A methionine near the end of a helix marks one side of this site on an NAD(P)H-dependent oxidoreductase from Streptomyces. Beside it lie hydrophobic strands and a loop rich in proline and charged residues. The binder is a 66-residue miniprotein. All structures and binding outcomes here are computer predictions, not measurements.

Target sequence: MRSRPRQGGIGTLALVDQGHAVSIEVVELRALVGDVANQFVTGFAPPRLAAAIDAVTGSDGLIAVTPVFTASYSGLFKSFFDVIAPDALTGQPVLVAATGGTARHSLVLEHALRPLFAYLRAAVVPTAVYAASEDWGSGGDEYTDGLPARVRRAGGGLAALMAARPPRADPEDDVTALERQLADLRFD

Starting binder sequence: MVESIRLKLGGEDYRLEIYEEREGDRTLTVVELFDPDGNVLFAVAFEASSDSSSGRRRRLRIIVAN

The two are predicted to dock like this:
């Protein structure tokens, strides 16, 4: 891994300073397509979809990655957010990335994606990552000179938004603490 | 340690890598997305304290519309 040439390297990465461990989970929407369709029809999320929604709405930060389909974000991407309660992502830090578009689509994608997350009242990182922004040979300024600069700004933005909020409570941790308290009441 | 997930996005193979890297007494958790040519599309790093893990965890979720 570290043997691969990487522009920017670790020095371009954002840091969340403060002693909180990070738990990372990937939600692949392709695996949930049928469940989303079922919820559209029945009004109830099947268990896997319900778990994915809980994981997303209970998180401290999101990275949302969509391909470019039909000059916009994918229909599956939109459909997943359609089944989340409208206020569940209020204030949520979100970094948006789009892949497979052309440079001419970057502004259109920016204008398509931001109203979605604005409606959800999420805290969207101002710098988004679009694959078509790899037009590095034209660059004369700092904002278009290379992928590493865009990567640094996007990652730094997400980390800053996450650091500004306390971690969400984990209901599982509360149950475990209660179990320990009950165990401490044993007669010795 | 290192988790590498191949993602089909728009018919192309992207790769999401999640790994830990030590820098002195600090541990960084790194998330990187690579395009099919191996270029980094984004990278985010989180510094965990070397203290005990008694604090609350920050939960990052990565949604991929593959």
């Amino acid at each position: 891994m570290r043997s691969r040439p990487r522009q920017g390297g670790i020095g371009t990465l954002a840091l969340v300073d403060q002693g909180h461990a990070v738990s990372i989970e990937v939600v692949e929407l392709r695996a949930l397509v049928g469940d989303v369709a079922n919820q559209f029809v029945t009004g109830f999320a099947p268990p896997r979809l319900a778990a994915a929604i809980d994981a997303v709405t209970g998180s401290d930060g999101l990275i949302a990655v969509t391909p470019v389909f039909t000059a916009s974000y994918s229909g599956l991407f939109k459909s997943f957010f359609d089944v989340i309660a409208p206020d569940a992502l209020t204030g949520q830090p979100v970094l948006v990335a789009a892949t497979g578009g052309t440079a001419r689509h970057s502004l259109v994608l920016e204008h398509a994606l931001r109203p979605l997350f604005a409606y959800l009242r999420a805290a969207v990182v101002p710098t988004a990552v679009y694959a078509a922004s790899e037009d590095w040979g034209s660059g004369g300024d700092e904002y278009t000179d290379g992928l590493p600069a865009r990567v640094r700004r996007a990652g730094g933005g997400l980390a800053a938004l996450m650091a500004a909020r306390p971690p969400r409570a984990d209901p599982e941790d509360d149950v475990t603490a209660l179990e320990r308290q009950l165990a401490d009441l044993r007669f010795d | 340690m290192v988790e590498s997930i191949r993602l089909k996005l728009g018919g192309e193979d992207y790769r999401l890598e999640i790994y830990e890297e030590r820098e002195g007494d600090r541990t960084l958790t790194v998330v990187e997305l690579f395009d099919p040519d191996g270029n980094v599309l984004f990278a985010v790093a989180f510094e965990a304290s070397s203290d005990s893990s008694s604090g609350r965890r920050r939960r990052l979720r990565i949604i991929v519309a593959n």

The binder's fifth strand, Arg59 to Val64, runs between two target strands, forming backbone hydrogen bonds with Ser23 to Leu29 on one side and Asp60 to Val65 on the other. Its other strands cover nearby target surface, and Phe46 and Arg58 reach that methionine, Met162. All replacements are in the binder, and each mutant is compared with the working design, initially the starting sequence.

L16E with L41I is predicted to weaken binding. Leu16, in the second strand, rests against target Val26, whereas glutamate finds no steady partner, perhaps because its charge suits that hydrophobic surface poorly. Position 41 only grazes the target with either side chain. The binder shifts, and its first strand loses contacts with target Val26, Glu28 and Pro67.

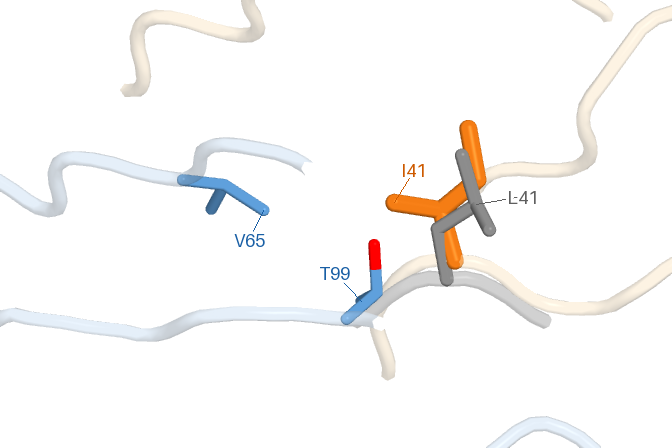
L41I near target Val65 and Thr99, with the old side chain gray, the new one orange and target residues blue. These views use one predicted model apiece and draw its polar contacts as dashes; some don't hold up in repeat predictions, and the text doesn't count them.

With T29Q and A43S, the modelled interaction gets stronger. In the third strand, Thr29 only brushes target Ile24, while the longer glutamine reaches target Leu15. In the fourth, Ser43 meets target Val151 more lightly than alanine did. The pose shifts, bringing binder Val44 against target Leu158 but giving up several other contacts, so the gain has no clear single source. This mutant becomes the working design.

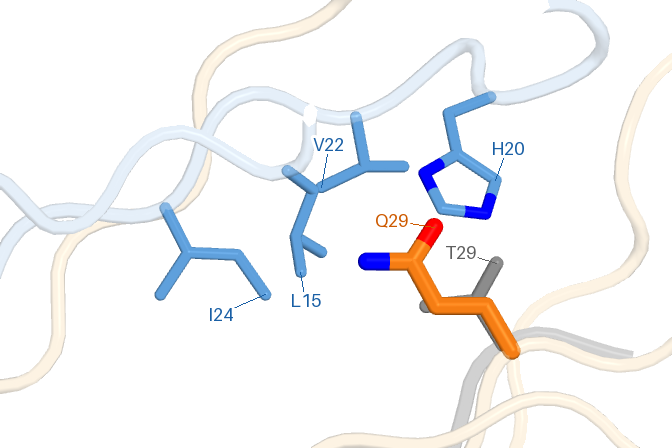
T29Q with target Leu15, His20, Val22 and Ile24.

The predicted effect of E3L with L16W is strongly negative. Glu3 lightly touches target Leu13 and Leu15, and Leu16 now just reaches target Val26; neither new side chain holds a contact. The binder moves, separating its Tyr14 from target Thr99 and its Ile18 from target Ile24. Tryptophan may be too bulky here, though its effect cannot be separated from that of Leu3.

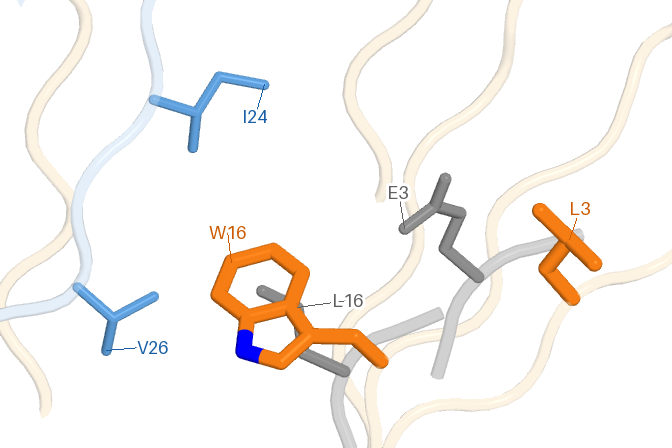
E3L and L16W with target Ile24 and Val26.

Y14L with R58L is predicted to weaken binding. Leucine at 14 loses the tyrosine's contact with target Thr99. In the loop before the fifth strand, Leu58 still lies against target Met162 and Pro167, but its side chain cannot donate the hydrogen bonds that arginine makes to the backbone of target Met162 and Arg165. Either loss could account for the result.

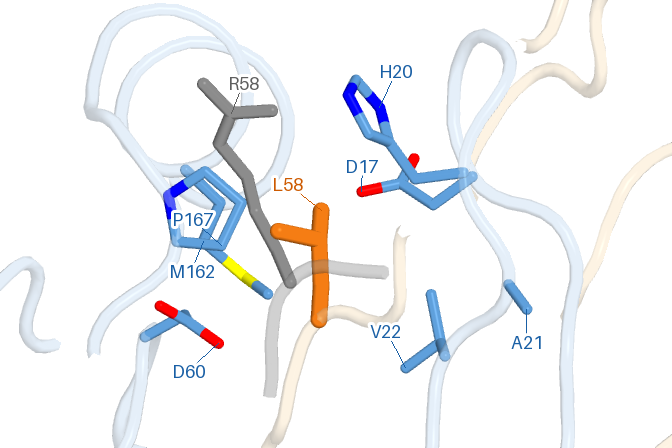
R58L with target His20, Asp60, Met162 and Pro167.

E21D with R59K leaves the modelled interaction about the same, and neither is kept. Position 21 has no steady target contact with either acid. Lys59 drops the arginine's hydrogen bond to the backbone of target Gly58 but touches target Ser59 and preserves the strand pairing, suggesting that this one bond is dispensable.

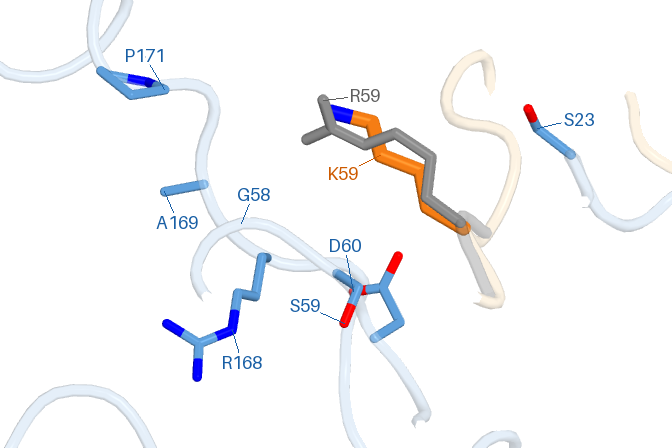
R59K with target Gly58, Ser59 and Asp60.

L7K with R56I is predicted to weaken binding greatly. Leu7, in the first strand, lies against target Glu28, and lysine makes no lasting contact despite its complementary charge. In the loop, Ile56 keeps contact with target Pro167 and adds His20, but cannot form the arginine's salt bridges to target Asp170 and Asp173. The pose shifts, and binder Asn66 loses its hydrogen bond to target Glu28.

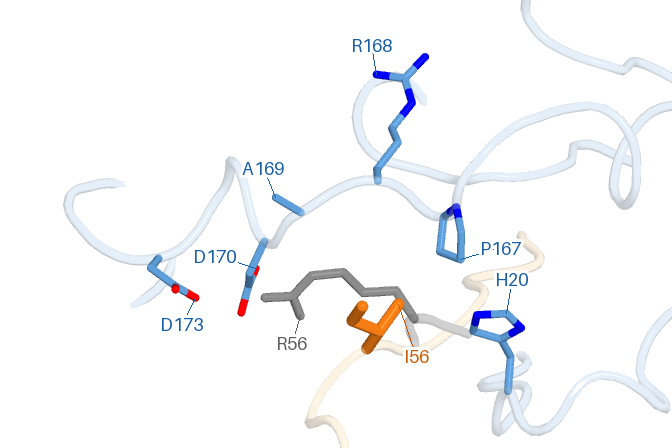
R56I with target His20, Pro167, Asp170 and Asp173.

For I18M with R56E, the predicted effect is neutral, and the working design stands. Met18 retains the isoleucine's contact with target Ile24, though not with Leu15. Glu56 loses both salt bridges and only skims target Pro167. Since even charge reversal is tolerated here, those bridges seem to matter little, which casts suspicion on L7K in the previous mutant.

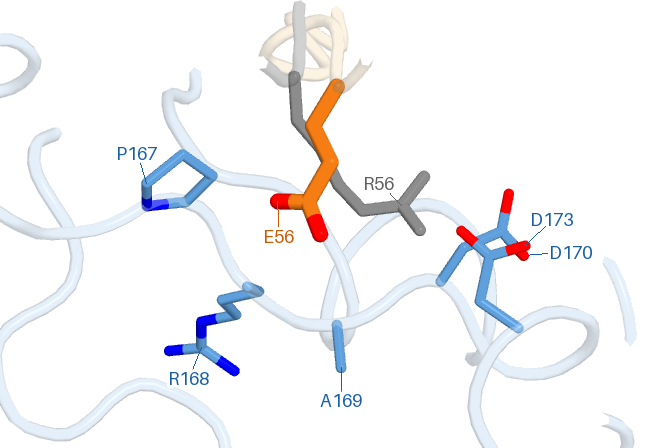
R56E with target Pro167, Asp170 and Asp173.

The modelled interaction gets weaker with L7P and E21S. Proline keeps only a faint version of the leucine's contact with target Glu28, and it lacks the backbone amide hydrogen that a strand normally uses for pairing. Position 21 remains clear of the target, so position 7 is the likelier cause.

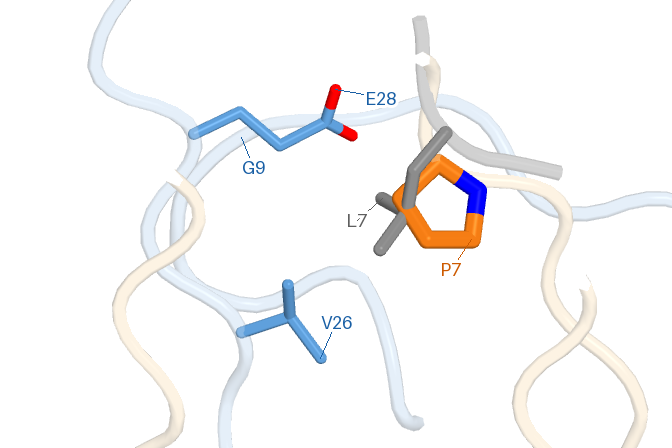
L7P with target Val26 and Glu28.

I5Q with R58K has a positive predicted effect. Gln5 gives up the isoleucine's contact with target Leu13 and lies loosely beside Val26 and Glu28. Lys58 makes fewer contacts than arginine but, unlike leucine, preserves the hydrogen bonds to the backbone of target Met162 and Arg165. The pose shifts and binder Leu7 gains target Val26, which may contribute. Both replacements enter the working design.

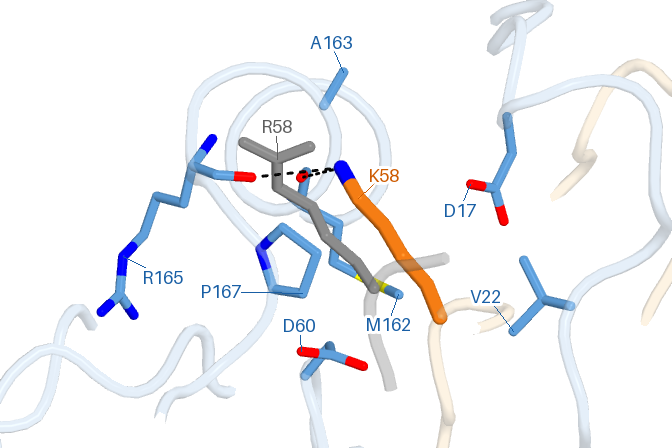
R58K with target Asp60, Met162, Arg165 and Pro167.

L28A with V40P is predicted to strengthen binding. Alanine at 28 removes the leucine's glancing contacts with target Thr12 and Ala14. In the loop before the fourth strand, Val40 only brushes target Arg6, Leu147 and Val151, whereas proline settles against Val151. Its rigid, nonpolar ring may steady the loop on this helix, although the pair is not tested separately. Both are carried forward.

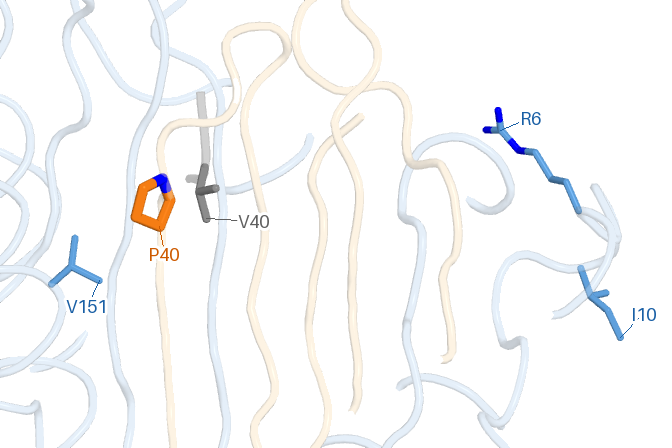
V40P with target Arg6, Ile10 and Val151.

With L9M and R59E, the predicted effect is negative. Met9 keeps the first-strand leucine's contacts with target Val65 and Thr99 but loses Pro67. Glu59 preserves the strand pairing while losing the hydrogen bond to target Gly58 and a salt bridge that arginine now makes with target Asp170. As lysine was tolerated, a negative charge near target Asp60 and Asp170 is a plausible liability.

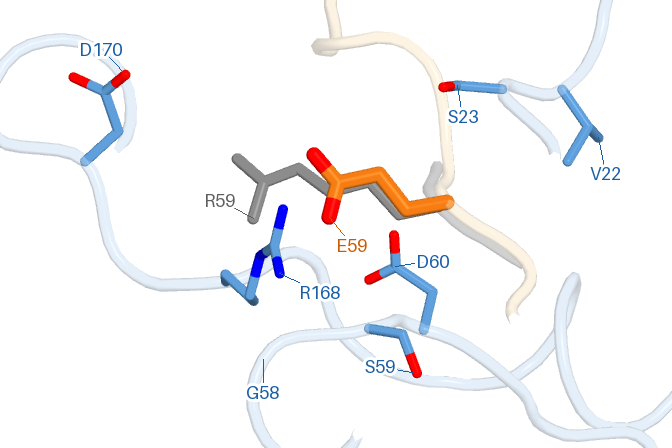
R59E with target Gly58, Asp60 and Asp170.

L41I with N66Q produces no appreciable change in predicted binding and is set aside. Ile41 trades the leucine's firm contacts with target Ala97 and Thr99 for lighter, scattered ones. At the binder's end, Gln66 loses hydrogen bonds to target Glu28, Leu29 and Arg30, but stays against Arg30 and bonds through its backbone to target Ser74. The tolerance of Ile41 here hints that L16E was the costlier part of the first mutant.

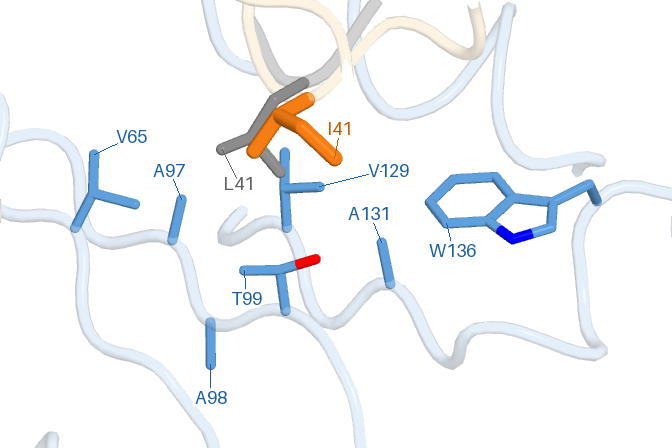
L41I with target Ala97, Thr99, Val129 and Ala131.

The modelled interaction is essentially unchanged by E20L with R57K. Leu20 reaches target His20, where glutamate had no steady partner. In the loop, Lys57 extends the arginine's contact with target Ser23 across His20, Ala21 and Val22, and bonds to the His20 backbone. These additions bring no evident benefit and are not retained.

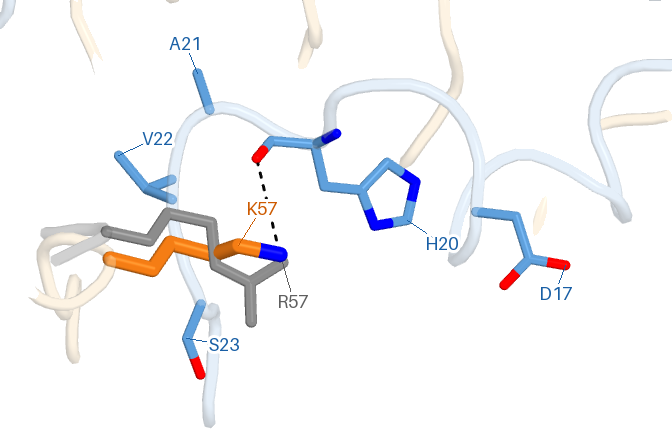
R57K with target His20, Ala21, Val22 and Ser23.

E3F with R57T is predicted to weaken binding. Phe3 merely grazes target Leu13, where glutamate now makes no contact, and Thr57 keeps target Ser23 while adding Val22. These contacts do not explain the decline. Elsewhere, binder Lys58 loses target Pro167, and binder Asn66 loses its bond to the backbone of target Leu29.

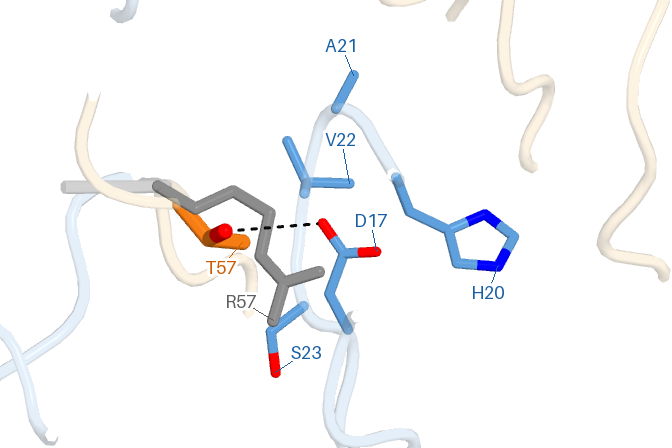
R57T with target Ala21, Val22 and Ser23.

Q29T with D37F has a neutral predicted effect, so the working design is unchanged. Gln29 now touches target Val22 and bonds to its backbone; the restored threonine instead touches target His20 and bonds to the backbone of Ala21. Either polar side chain apparently serves this loop. Position 37 stays away from the target as aspartate or phenylalanine.

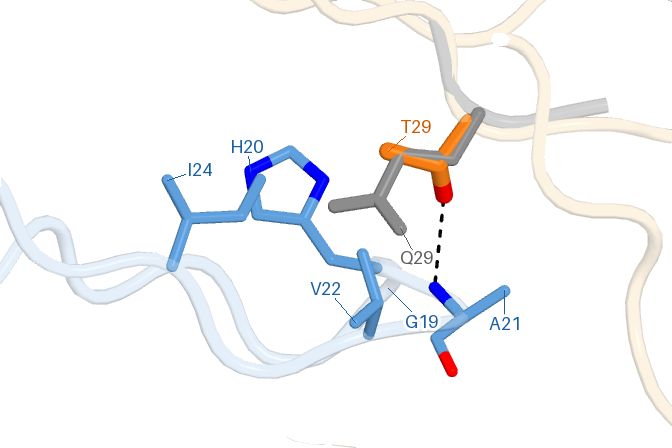
Q29T with target His20, Ala21 and Val22.

With L7A and A65L, the modelled interaction gets much weaker. Alanine at 7 loses the leucine's contacts with target Val26 and Glu28, presumably being too short. Just past the fifth strand, Leu65 keeps the alanine's backbone pairing and its contact with target Phe77, exchanging target Thr66 for Leu29. The pose shifts. Crowding at 65 is possible, but the result also matches the other replacements of Leu7.

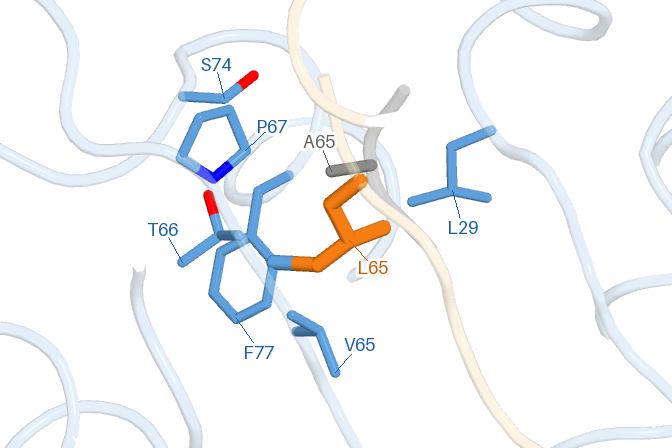
A65L with target Leu29, Thr66 and Phe77.

The best design overall carries I5Q, L28A, T29Q, V40P, A43S and R58K. It is predicted to bind far more strongly than the starting binder, and its interface is modelled with confidence.

Final binder sequence: MVESQRLKLGGEDYRLEIYEEREGDRTAQVVELFDPDGNPLFSVAFEASSDSSSGRRKRLRIIVAN

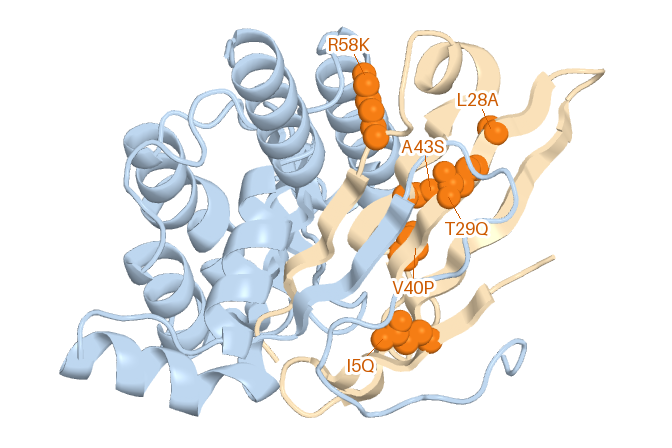
The final complex, with the target pale blue, the binder pale orange and side chains that differ from the start as orange spheres.

The predictions favor a binder that pairs with both target strands through residues 58 to 65. Binder Leu60, Ile62 and Ile63 supply nonpolar side chains along this stretch, Arg61 forms a salt bridge with target Glu25, and Phe42, Val44 and Phe46 cover target Ile63, Val65, Leu158 and Met162. These positions were never varied, so their importance is inferred from structure alone.

Among the varied positions, all changed in pairs, the predictions most consistently favor leucine at 7, against target Val26 and Glu28. They also favor a long hydrogen-bond donor at 58 for the backbone of target Met162 and Arg165, a positive residue at 59, and proline at 40 against target Val151. Leu9 and Tyr14 near target Thr99, along with Leu16 and the small Ala65, are best retained. The changes to avoid are lysine, proline or alanine at 7, glutamate or tryptophan at 16, glutamate at 59, and large hydrophobic residues at 3. Salt bridges from position 56 and extra contacts around target His20 appear to add little to predicted binding.